# Substitutions in a nanobody against a bacterial nucleotidyltransferase domain-containing protein

The target is a bacterial nucleotidyltransferase domain-containing protein.

Target sequence: MKTCIVPLFTELISIAMKTVGLAEPLRDALAPLAAKITAAFAYGSVAKRSDTAISNIDLMVISDSVIYADVYAALEPVSSRLGRTVNPTVYRRQQLARRVKKGAAFTTRVLQQPKIWLIGSEDVLPA

Starting nanobody, numbered sequentially rather than by an antibody scheme: QVQLQESGGGLVQPGGSLRLSCAASGTDLSLGTVGWYRQAPGKERELVASIDRFGETEYAESVEGRFTISRDNVKNTLYLQMNSLKPEDTAMYYCRDDTYDSWGQGTQVTVSS

Backbone model:
């Protein structure tokens, strides 16, 4: 009986995603929620192009009505298909603005980093 | 199902202190933003304090410097330390978990004038 050596399909998918980009499958996963999302983007190693095939994909989602549970459920199929954890963080618009105003260290740093935009653009973020 | 149980409210004199607790089940308070809100009779519910998954906090201007929010991830419990209490702090205090848009039933804080 021969066991087929399964190549690292997760690795192959990651290579293809770096060639084609991660934005489209993530954007497609969020599409059912898009009308209620003010902004969504990837940040961290993926957005800086310093990630590996197994790196988490960190997302920030800004919405006044969509909750973490909705986003997590929407992203679960694409996370499974990619073989990578997709970590959403969800803020309401005013929550984010207040954190930026007070100079919260992490939030300010994320907003100043490179982003892979899924929904919205830089101009909807607080200064 | 998510359950949030507040405790620690009561009657206290002006200048006194209370510590509120919110024990959670059916949710992990470390995944998102959790917070304390309050509602005085005839007023809208307002944010008192919140803490996000990264540990970054915010406070209503009226309580900043007097109140401290914290979260114990091992006990899955949210806290509000309230110092230098004033009569205008009298309200029903609610715990909220943004992850599931869930609220507790509230605990009454009354600061005698």
């Amino acid at each position: 009986m021969k066991t087929c050596i399964v190549p690292l399909f997760t690795e192959l998918i990651s290579i293809a995603m770096k060639t084609v980009g991660l934005a489209e499958p993530l954007r497609d996963a969020l599409a059912p929620l898009a009308a209620k999302i003010t902004a969504a983007f990837a940040y961290g190693s993926v957005a800086k192009r310093s990630d590996t095939a197994i790196s988490n994909i960190d997302l920030m989602v800004i919405s006044d009505s969509v909750i973490y549970a909705d986003v997590y459920a929407a992203l679960e199929p694409v996370s499974s298909r990619l073989g990578r954890t997709v970590n959403p963080t969800v803020y309401r618009r005013q929550q984010l603005a207040r954190r930026v105003k007070k100079g919260a260290a992490f939030t300010t740093r994320v907003l100043q980093q490179p982003k892979i935009w899924l929904i919205g653009s830089e101009d909807v973020l607080p200064a | 199902q998510v359950q949030l149980q507040e405790s620690g409210g009561g009657l206290v004199q002006p200048g006194g202190s209370l510590r509120l607790s919110c024990a959670a089940s059916g949710t992990d308070l470390s995944l998102g933003t959790v917070g304390w809100y309050r509602q005085a009779p005839g007023k809208e519910r307002e944010l008192v304090a919140s803490i996000d998954r990264f540990g970054e906090t915010e406070y209503a201007e009226s309580v900043e410097g007097r109140f401290t929010i914290s979260r114990d991830n091992v006990k899955n419990t949210l806290y509000l330390q309230m110092n230098s209490l004033k009569p205008e702090d009298t309200a029903m205090y609610y715990c909220r978990d943004d992850t599931y848009d869930s609220w507790g039933q509230g605990t009454q804080v009354t600061v005698s004038s």

All structures and effects described here come from computation, not from experiment.

## Trial 1: T to I at position 33

The binder's T33, in CDR1, only grazes target Y91, Q95 and R99. What does substituting isoleucine do to binding?

Predicted binding becomes stronger, and this design becomes the incumbent, the best so far. I33 rests against target Y91 and Q95, probably because its larger, nonpolar side chain fills space that threonine leaves open.

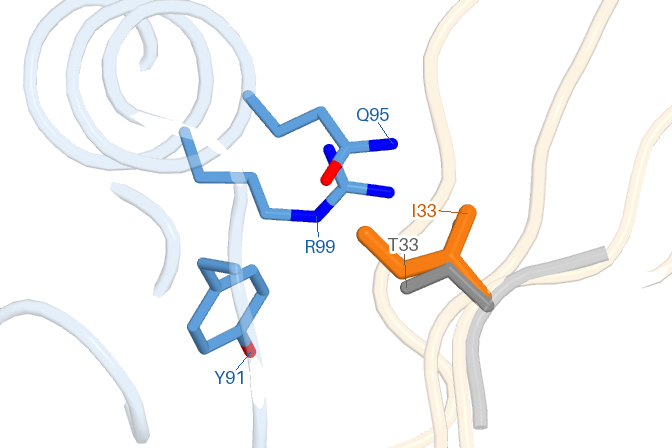
T to I at position 33, with the old side chain gray, the new one orange and target Y91, Q95 and R99 blue. The close-ups each come from a single predicted structure, whose polar contacts are dashed; the description keeps to bonds found in a majority of the models.

## Trial 2: S to M at position 50

The binder's S50, in CDR2, hydrogen-bonds to target R99. Is it true that methionine here would favor binding relative to the incumbent?

No, it is predicted to disfavor binding greatly, and the incumbent stays. M50 loses the hydrogen bond and merely brushes target Q95, R98 and R99. Binder I33 and D52 also lose packing, suggesting that the long side chain unsettles its neighbors.

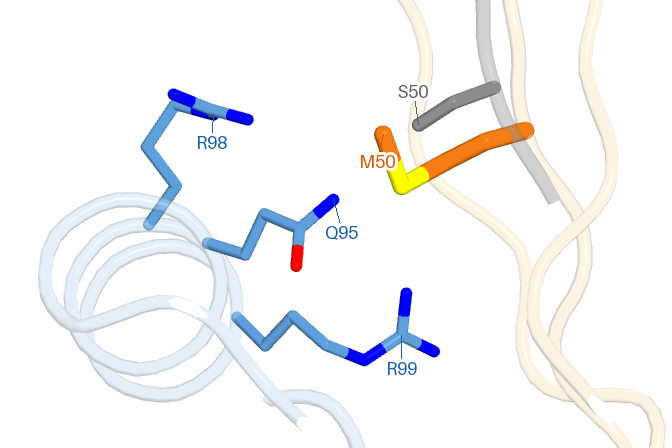
S to M at position 50, with target Q95, R98 and R99.

## Trial 3: I to L at position 33 and D to A at position 101

Binder I33 lies against target Y91 and Q95, while D101 in CDR3 skims target I67. Is it true that leucine and alanine, respectively, strengthen binding?

No, modelled binding gets weaker, and neither is kept. A101 settles against target I67, but L33 and binder D52 both lose packing with target Y91. That loss may outweigh the gains, which include a backbone hydrogen bond from binder Y59 to target K102.

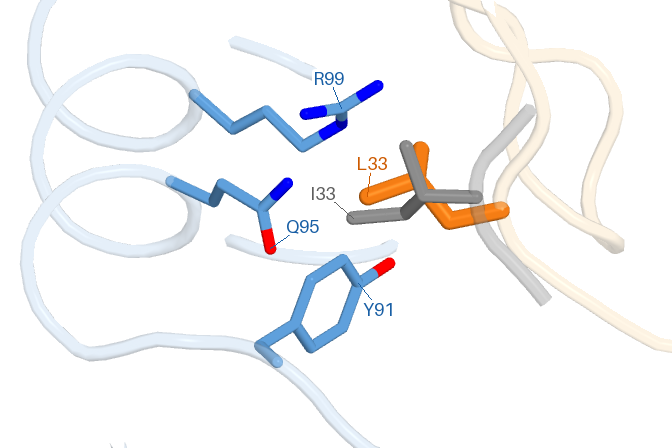
I to L at position 33, with target Y91, Q95 and R99.

## Trial 4: D to N at position 52

Binder D52, in CDR2, sits against target Y91 and R99, hydrogen-bonding to the first and forming a salt bridge with the second. Does asparagine leave affinity intact?

No, predicted affinity drops, so aspartate stays. N52 keeps only the hydrogen bond, although binder Y59 gains one to target K102. Since the side chains are similar in size, the missing charge is the likely cause.

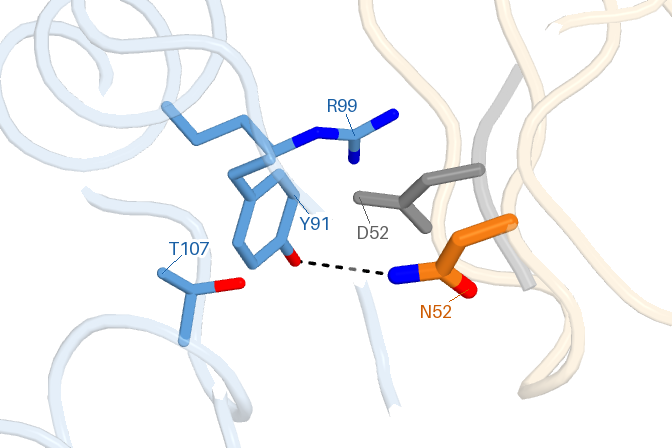
D to N at position 52, with target Y91, R99 and T107.

## Trial 5: F to G at position 54 and T to E at position 57

In the binder's CDR2, F54 leans on target T89 and F106, and T57 lightly contacts target K102. How do glycine at 54 and glutamate at 57 affect binding?

Computed binding becomes weaker, and both are discarded. G54 makes no lasting contact, and E57 hardly reaches target R99. Binder D52 and R53 lose packing, while E56 gains some with target A105. Removing the ring is a plausible cause, though it is not tested separately here.

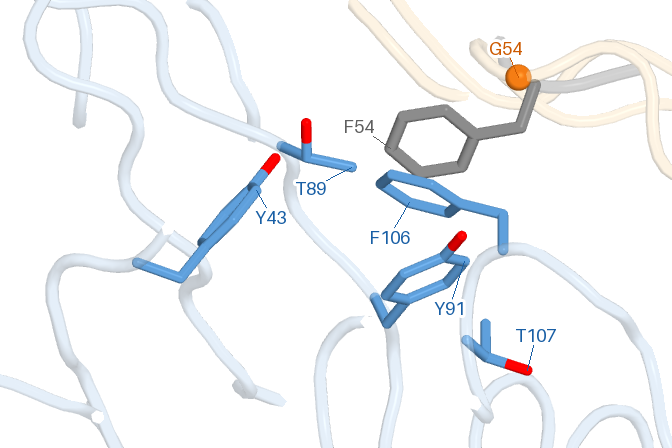
F to G at position 54, with target T89, Y91 and F106.

## Trial 6: D to T at position 98

Binder D98, in CDR3, forms a salt bridge with target R92 and a hydrogen bond with target Q95. Would threonine favor binding over the incumbent?

No, the prediction is far less favorable, and aspartate remains. The variant cannot be placed reliably on the target, so its contacts are unknown. Losing the charge that pairs with R92 may be responsible.

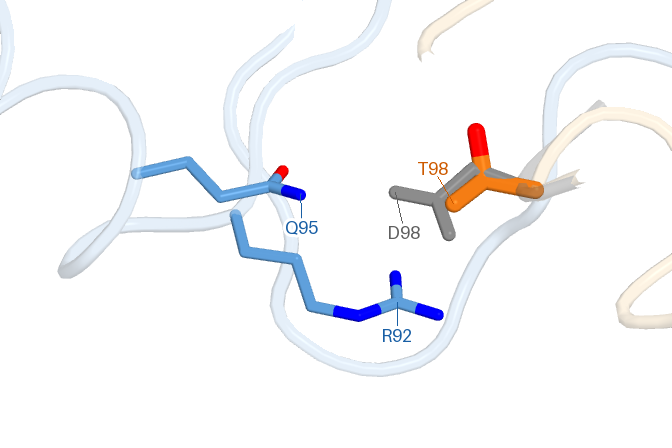
D to T at position 98, with target R92 and Q95.

## Trial 7: L to R at position 31 and S to A at position 50

Binder L31, in CDR1, rests on target Y68, and binder S50 hydrogen-bonds to target R99. Is it true that arginine at 31 with alanine at 50 strengthens binding?

No, binding is predicted to weaken, and the incumbent stands. R31 trades packing for a hydrogen bond to Y68, A50 scarcely contacts R99, and binder R53 loses packing with target T89. Either substitution could account for the decline.

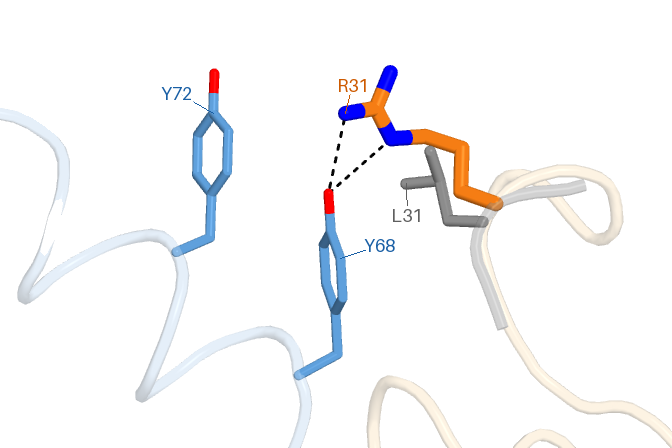
L to R at position 31, with target Y68 and Y72.

## Trial 8: F to L at position 54

The ring of binder F54 lies against target T89 and F106. Does leucine leave affinity intact?

No, modelled affinity drops sharply, so phenylalanine stays. L54 still meets F106, but both it and binder R53 lose packing with T89. Nonpolar character alone seems insufficient where a broad, flat ring can span the patch. The contacts do not explain why this fares worse than the glycine-containing pair in trial 5.

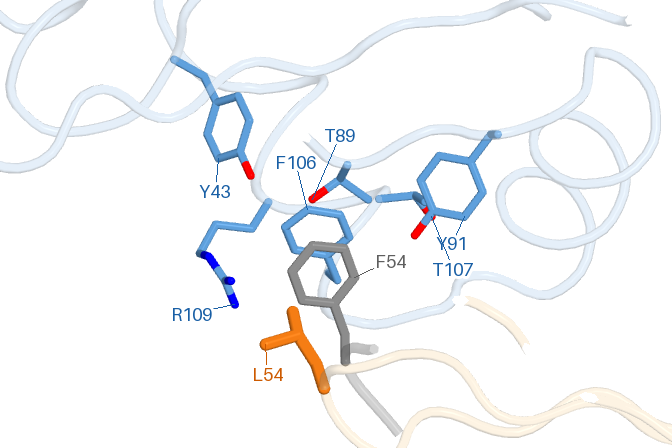
F to L at position 54, with target T89, Y91 and F106.

## Trial 9: E to N at position 56

Binder E56, in CDR2, lies against target A104 and hydrogen-bonds to the backbone of target A105 and F106. What consequence does asparagine have for binding?

Predicted binding becomes weaker, and glutamate is retained. Those contacts vanish, as does packing between binder D52 and target Y91. Backbone hydrogen bonds appear from N56 to target R99 and from binder Y59 to target K102. Glutamate's reach and charge probably suit the backbone amides at the start of this target helix.

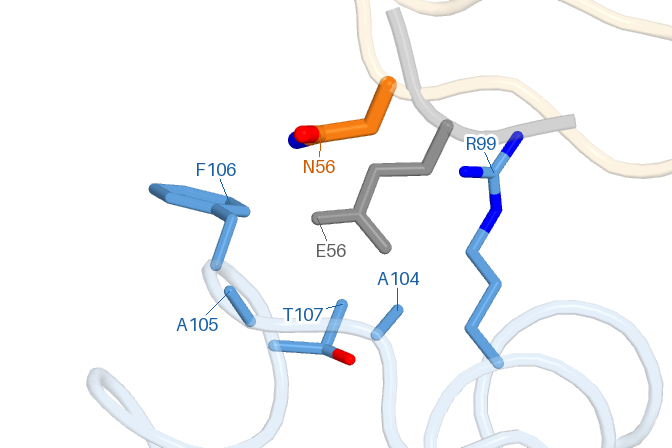
E to N at position 56, with target R99, A104, A105, F106 and T107.

## Trial 10: I to L at position 33

Binder I33 nestles against target Y91 and Q95. Is it true that leucine, this time alone, would favor binding?

No, it is computed to disfavor binding strongly, and isoleucine stays. No dependable bound arrangement emerges, so contacts cannot explain why the setback exceeds that of trial 3. The site may prefer a side chain that branches next to the backbone, as isoleucine and threonine do.

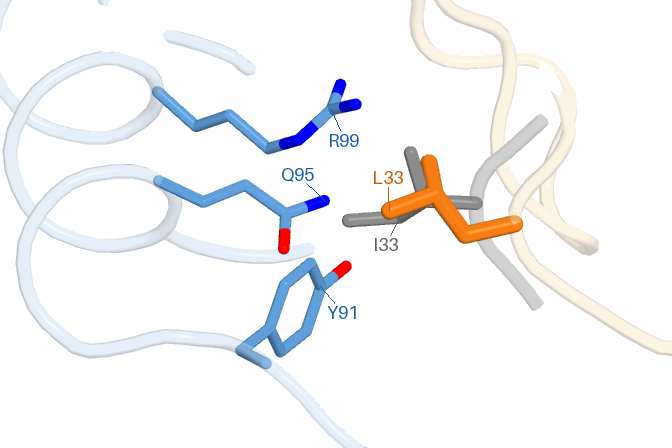
I to L at position 33, with target Y91, Q95 and R99.

## Trial 11: D to E at position 98

Binder D98 pairs with the charge of target R92 and hydrogen-bonds to target Q95. Is it true that glutamate strengthens binding?

Yes, predicted binding improves, making this the incumbent. E98 keeps both interactions, while target R99 loses its hydrogen bond with binder S50 and its packing with binder D52. The contacts do not explain the gain, though the longer side chain may reach its partners more comfortably.

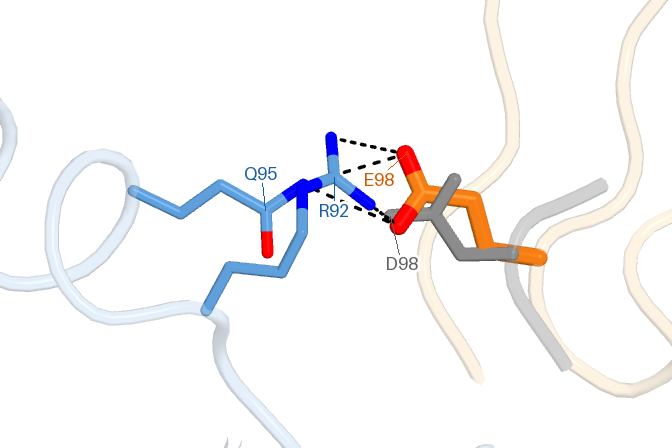
D to E at position 98, with target R92 and Q95.

## Trial 12: S to D at position 50 and E to D at position 58

Binder S50 now only skims target R99. Binder E58, also in CDR2, rests on target R98 and forms salt bridges with it and R99. Does aspartate at both positions leave affinity unchanged?

No, predicted affinity actually increases, and both enter the incumbent. D50 forms a salt bridge with R99, while D58 keeps R98 and pairs with target K102. Binder D52 regains packing with R99, and the backbones of binder E56 and Y59 hydrogen-bond to R99 and R98, respectively. The acids seem better distributed along this basic helix, but neither substitution can be credited alone.

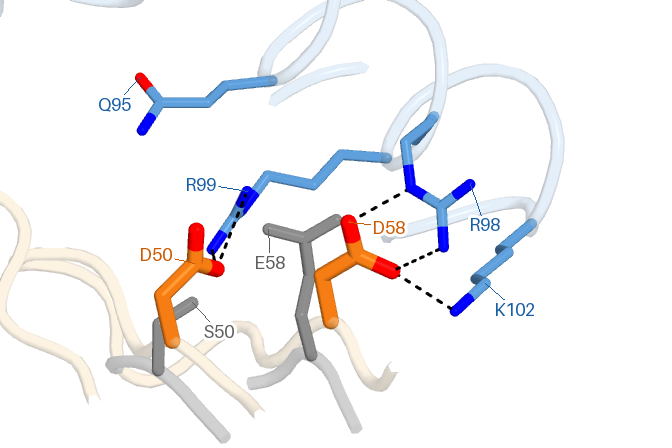
S to D at position 50 and E to D at position 58, with target Q95, R98, R99 and K102.

## Trial 13: E to L at position 98

Binder E98 holds target R92 by a salt bridge and Q95 by a hydrogen bond. What does leucine do to binding?

Modelled binding becomes weaker, so glutamate stays. L98 only brushes target I67, Y68, R92 and Q95, and the binder's framework Y37 loses its hydrogen bond to R92. Binder D101 picks up a salt bridge with R92, apparently an incomplete replacement for an acid at 98.

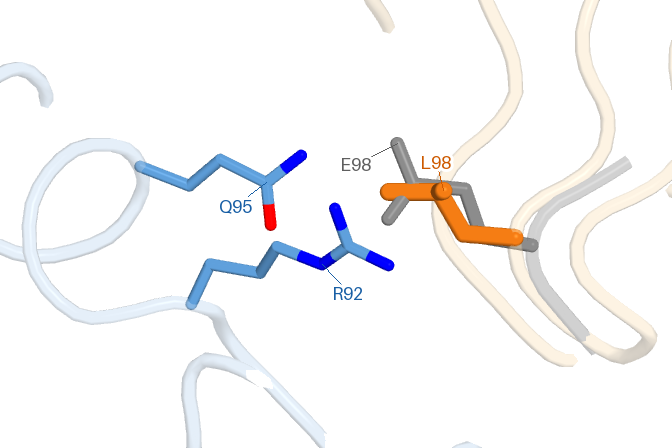
E to L at position 98, with target R92 and Q95.

## Trial 14: D to E at position 101

Binder D101 makes only glancing contact with target I67. Would glutamate favor binding relative to the incumbent?

No, predicted binding is essentially unaffected, and the incumbent stays. E101 lies more fully against I67, but contact between an acidic side chain and a nonpolar one probably offers little.

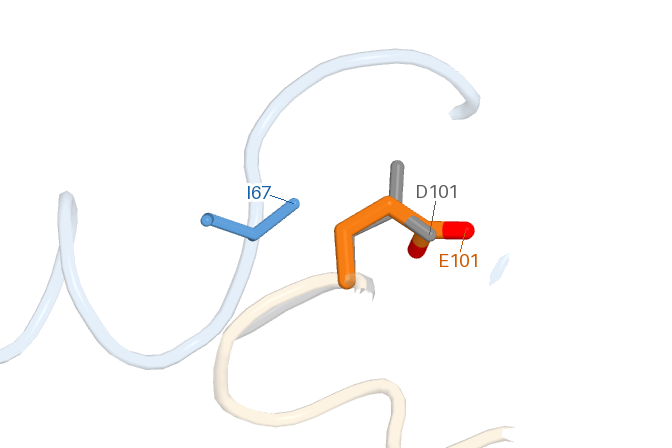
D to E at position 101, with target I67.

## Trial 15: D to Y at position 50 and R to Q at position 96

Binder D50 forms a salt bridge with target R99, while binder R96, in CDR3, sits near the like charge of target R92. Is it true that tyrosine at 50 with glutamine at 96 strengthens binding?

No, computed binding gets much weaker, and neither is kept. Y50 presses against target Q95 and R99, and Q96 has no stable contact. Binder I33 loses packing with Q95, and binder Y37 loses its hydrogen bond to R92. Any relief of repulsion seems outweighed by these losses and the missing salt bridge.

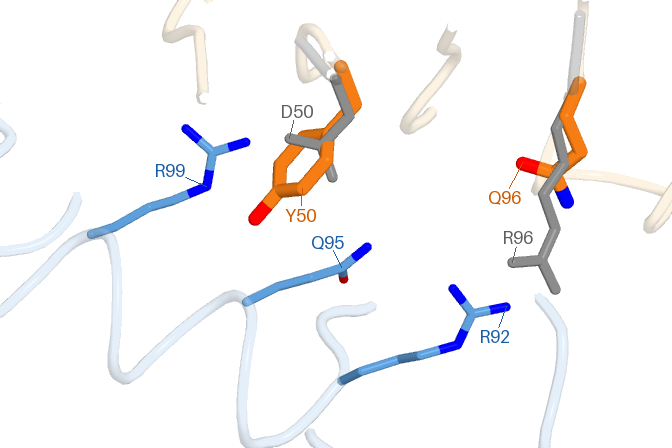
D to Y at position 50 and R to Q at position 96, with target R92, Q95 and R99.

## Trial 16: I to V at position 33

Binder I33 sits against target Y91 and Q95. Does valine leave affinity intact?

Yes, predicted affinity is about the same, and the incumbent keeps isoleucine. V33 preserves both contacts, supporting the idea that a nonpolar side chain branched next to the backbone matters more than exact length.

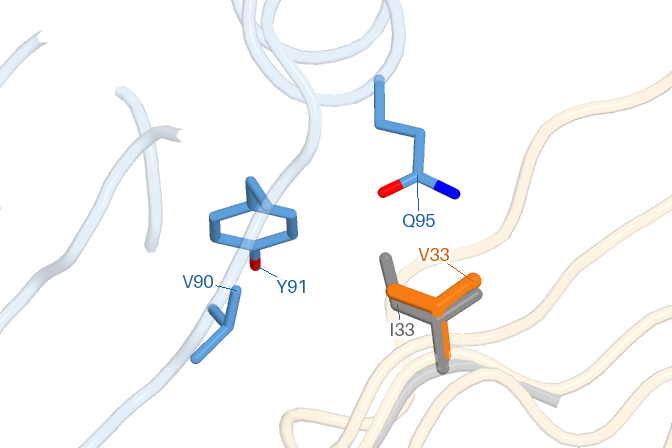
I to V at position 33, with target V90, Y91 and Q95.

## Trial 17: T to S at position 57

In the incumbent, binder T57 just grazes target R99. What consequence does serine have for binding?

Essentially none is predicted, so threonine stays. S57 hydrogen-bonds through its backbone to target K102, without evident benefit. Threonine's extra methyl group appears to matter little.

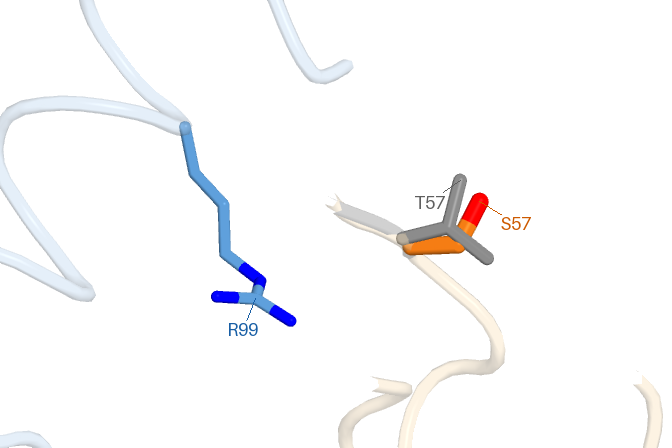
T to S at position 57, with target R99.

## Trial 18: D to Y at position 50

Binder D50 pairs with the charge of target R99. Is it true that tyrosine alone would favor binding?

No, it is predicted to disfavor binding heavily, and aspartate stays. Y50 lies against target Q95 and R99 and hydrogen-bonds to the Q95 backbone, but the salt bridge is gone. This substitution suffices for a setback like that in trial 15. Taken with the methionine result, it suggests that bulk is poorly tolerated here.

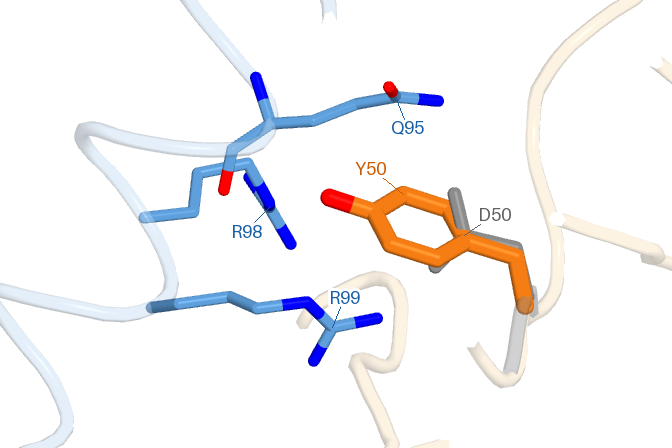
D to Y at position 50, with target Q95, R98 and R99.

## Trial 19: L to V at position 31

Binder L31 leans on target Y68. Does valine leave affinity intact?

Yes, modelled affinity holds about level, and the incumbent is unchanged. V31 also rests on Y68, so a smaller nonpolar side chain seems adequate.

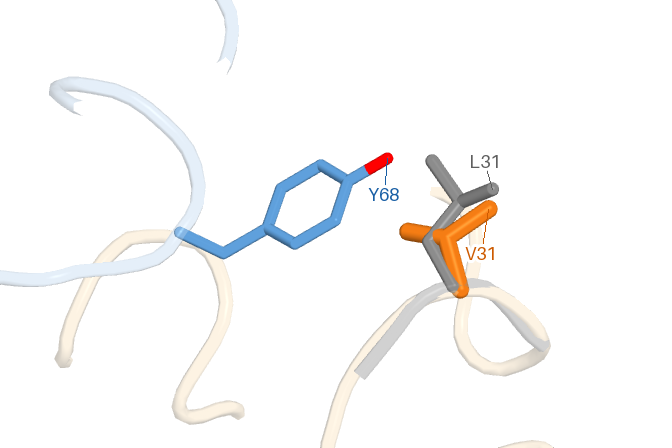
L to V at position 31, with target Y68.

## Which design comes out best?

The best design carries T to I at position 33, S to D at position 50, E to D at position 58 and D to E at position 98. Its predicted binding is far better than that of the starting nanobody, and its interface is modelled with confidence.

Final sequence: QVQLQESGGGLVQPGGSLRLSCAASGTDLSLGIVGWYRQAPGKERELVADIDRFGETDYAESVEGRFTISRDNVKNTLYLQMNSLKPEDTAMYYCRDETYDSWGQGTQVTVSS

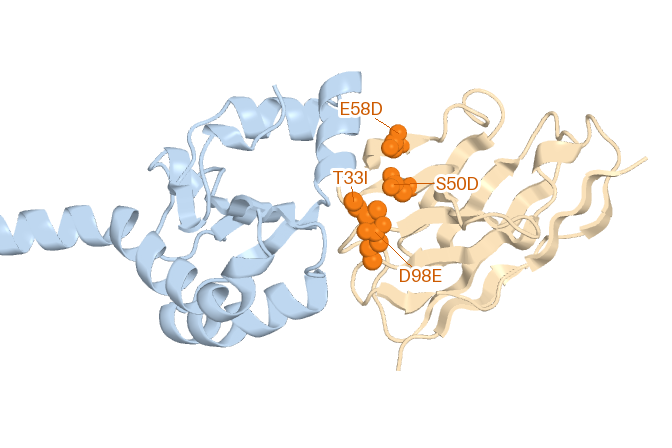
The whole final complex, with the target pale blue, the binder pale orange and side chains that differ from the start as orange spheres.

## What does this target want from a binder?

The predictions favor well-placed acids facing the target's basic residues. Binder D50 and D52 pair with target R99, D58 with target R98 and K102, and E98 with target R92, while E56 engages the target backbone at A105 and F106. Length counts too: glutamate beats aspartate at binder position 98, whereas the aspartates at 50 and 58 are supported as a pair.

They also favor particular nonpolar shapes on the binder: isoleucine or valine at 33 against target Y91 and Q95, phenylalanine at 54 across target T89, Y91 and F106, and leucine or valine at 31 against target Y68. Binder positions 57 and 101 tolerate conservative substitutions.

The predictions argue against bulky residues at binder position 50, leucine at 33 or 54, and neutral replacements for the acids at 52, 56 and 98.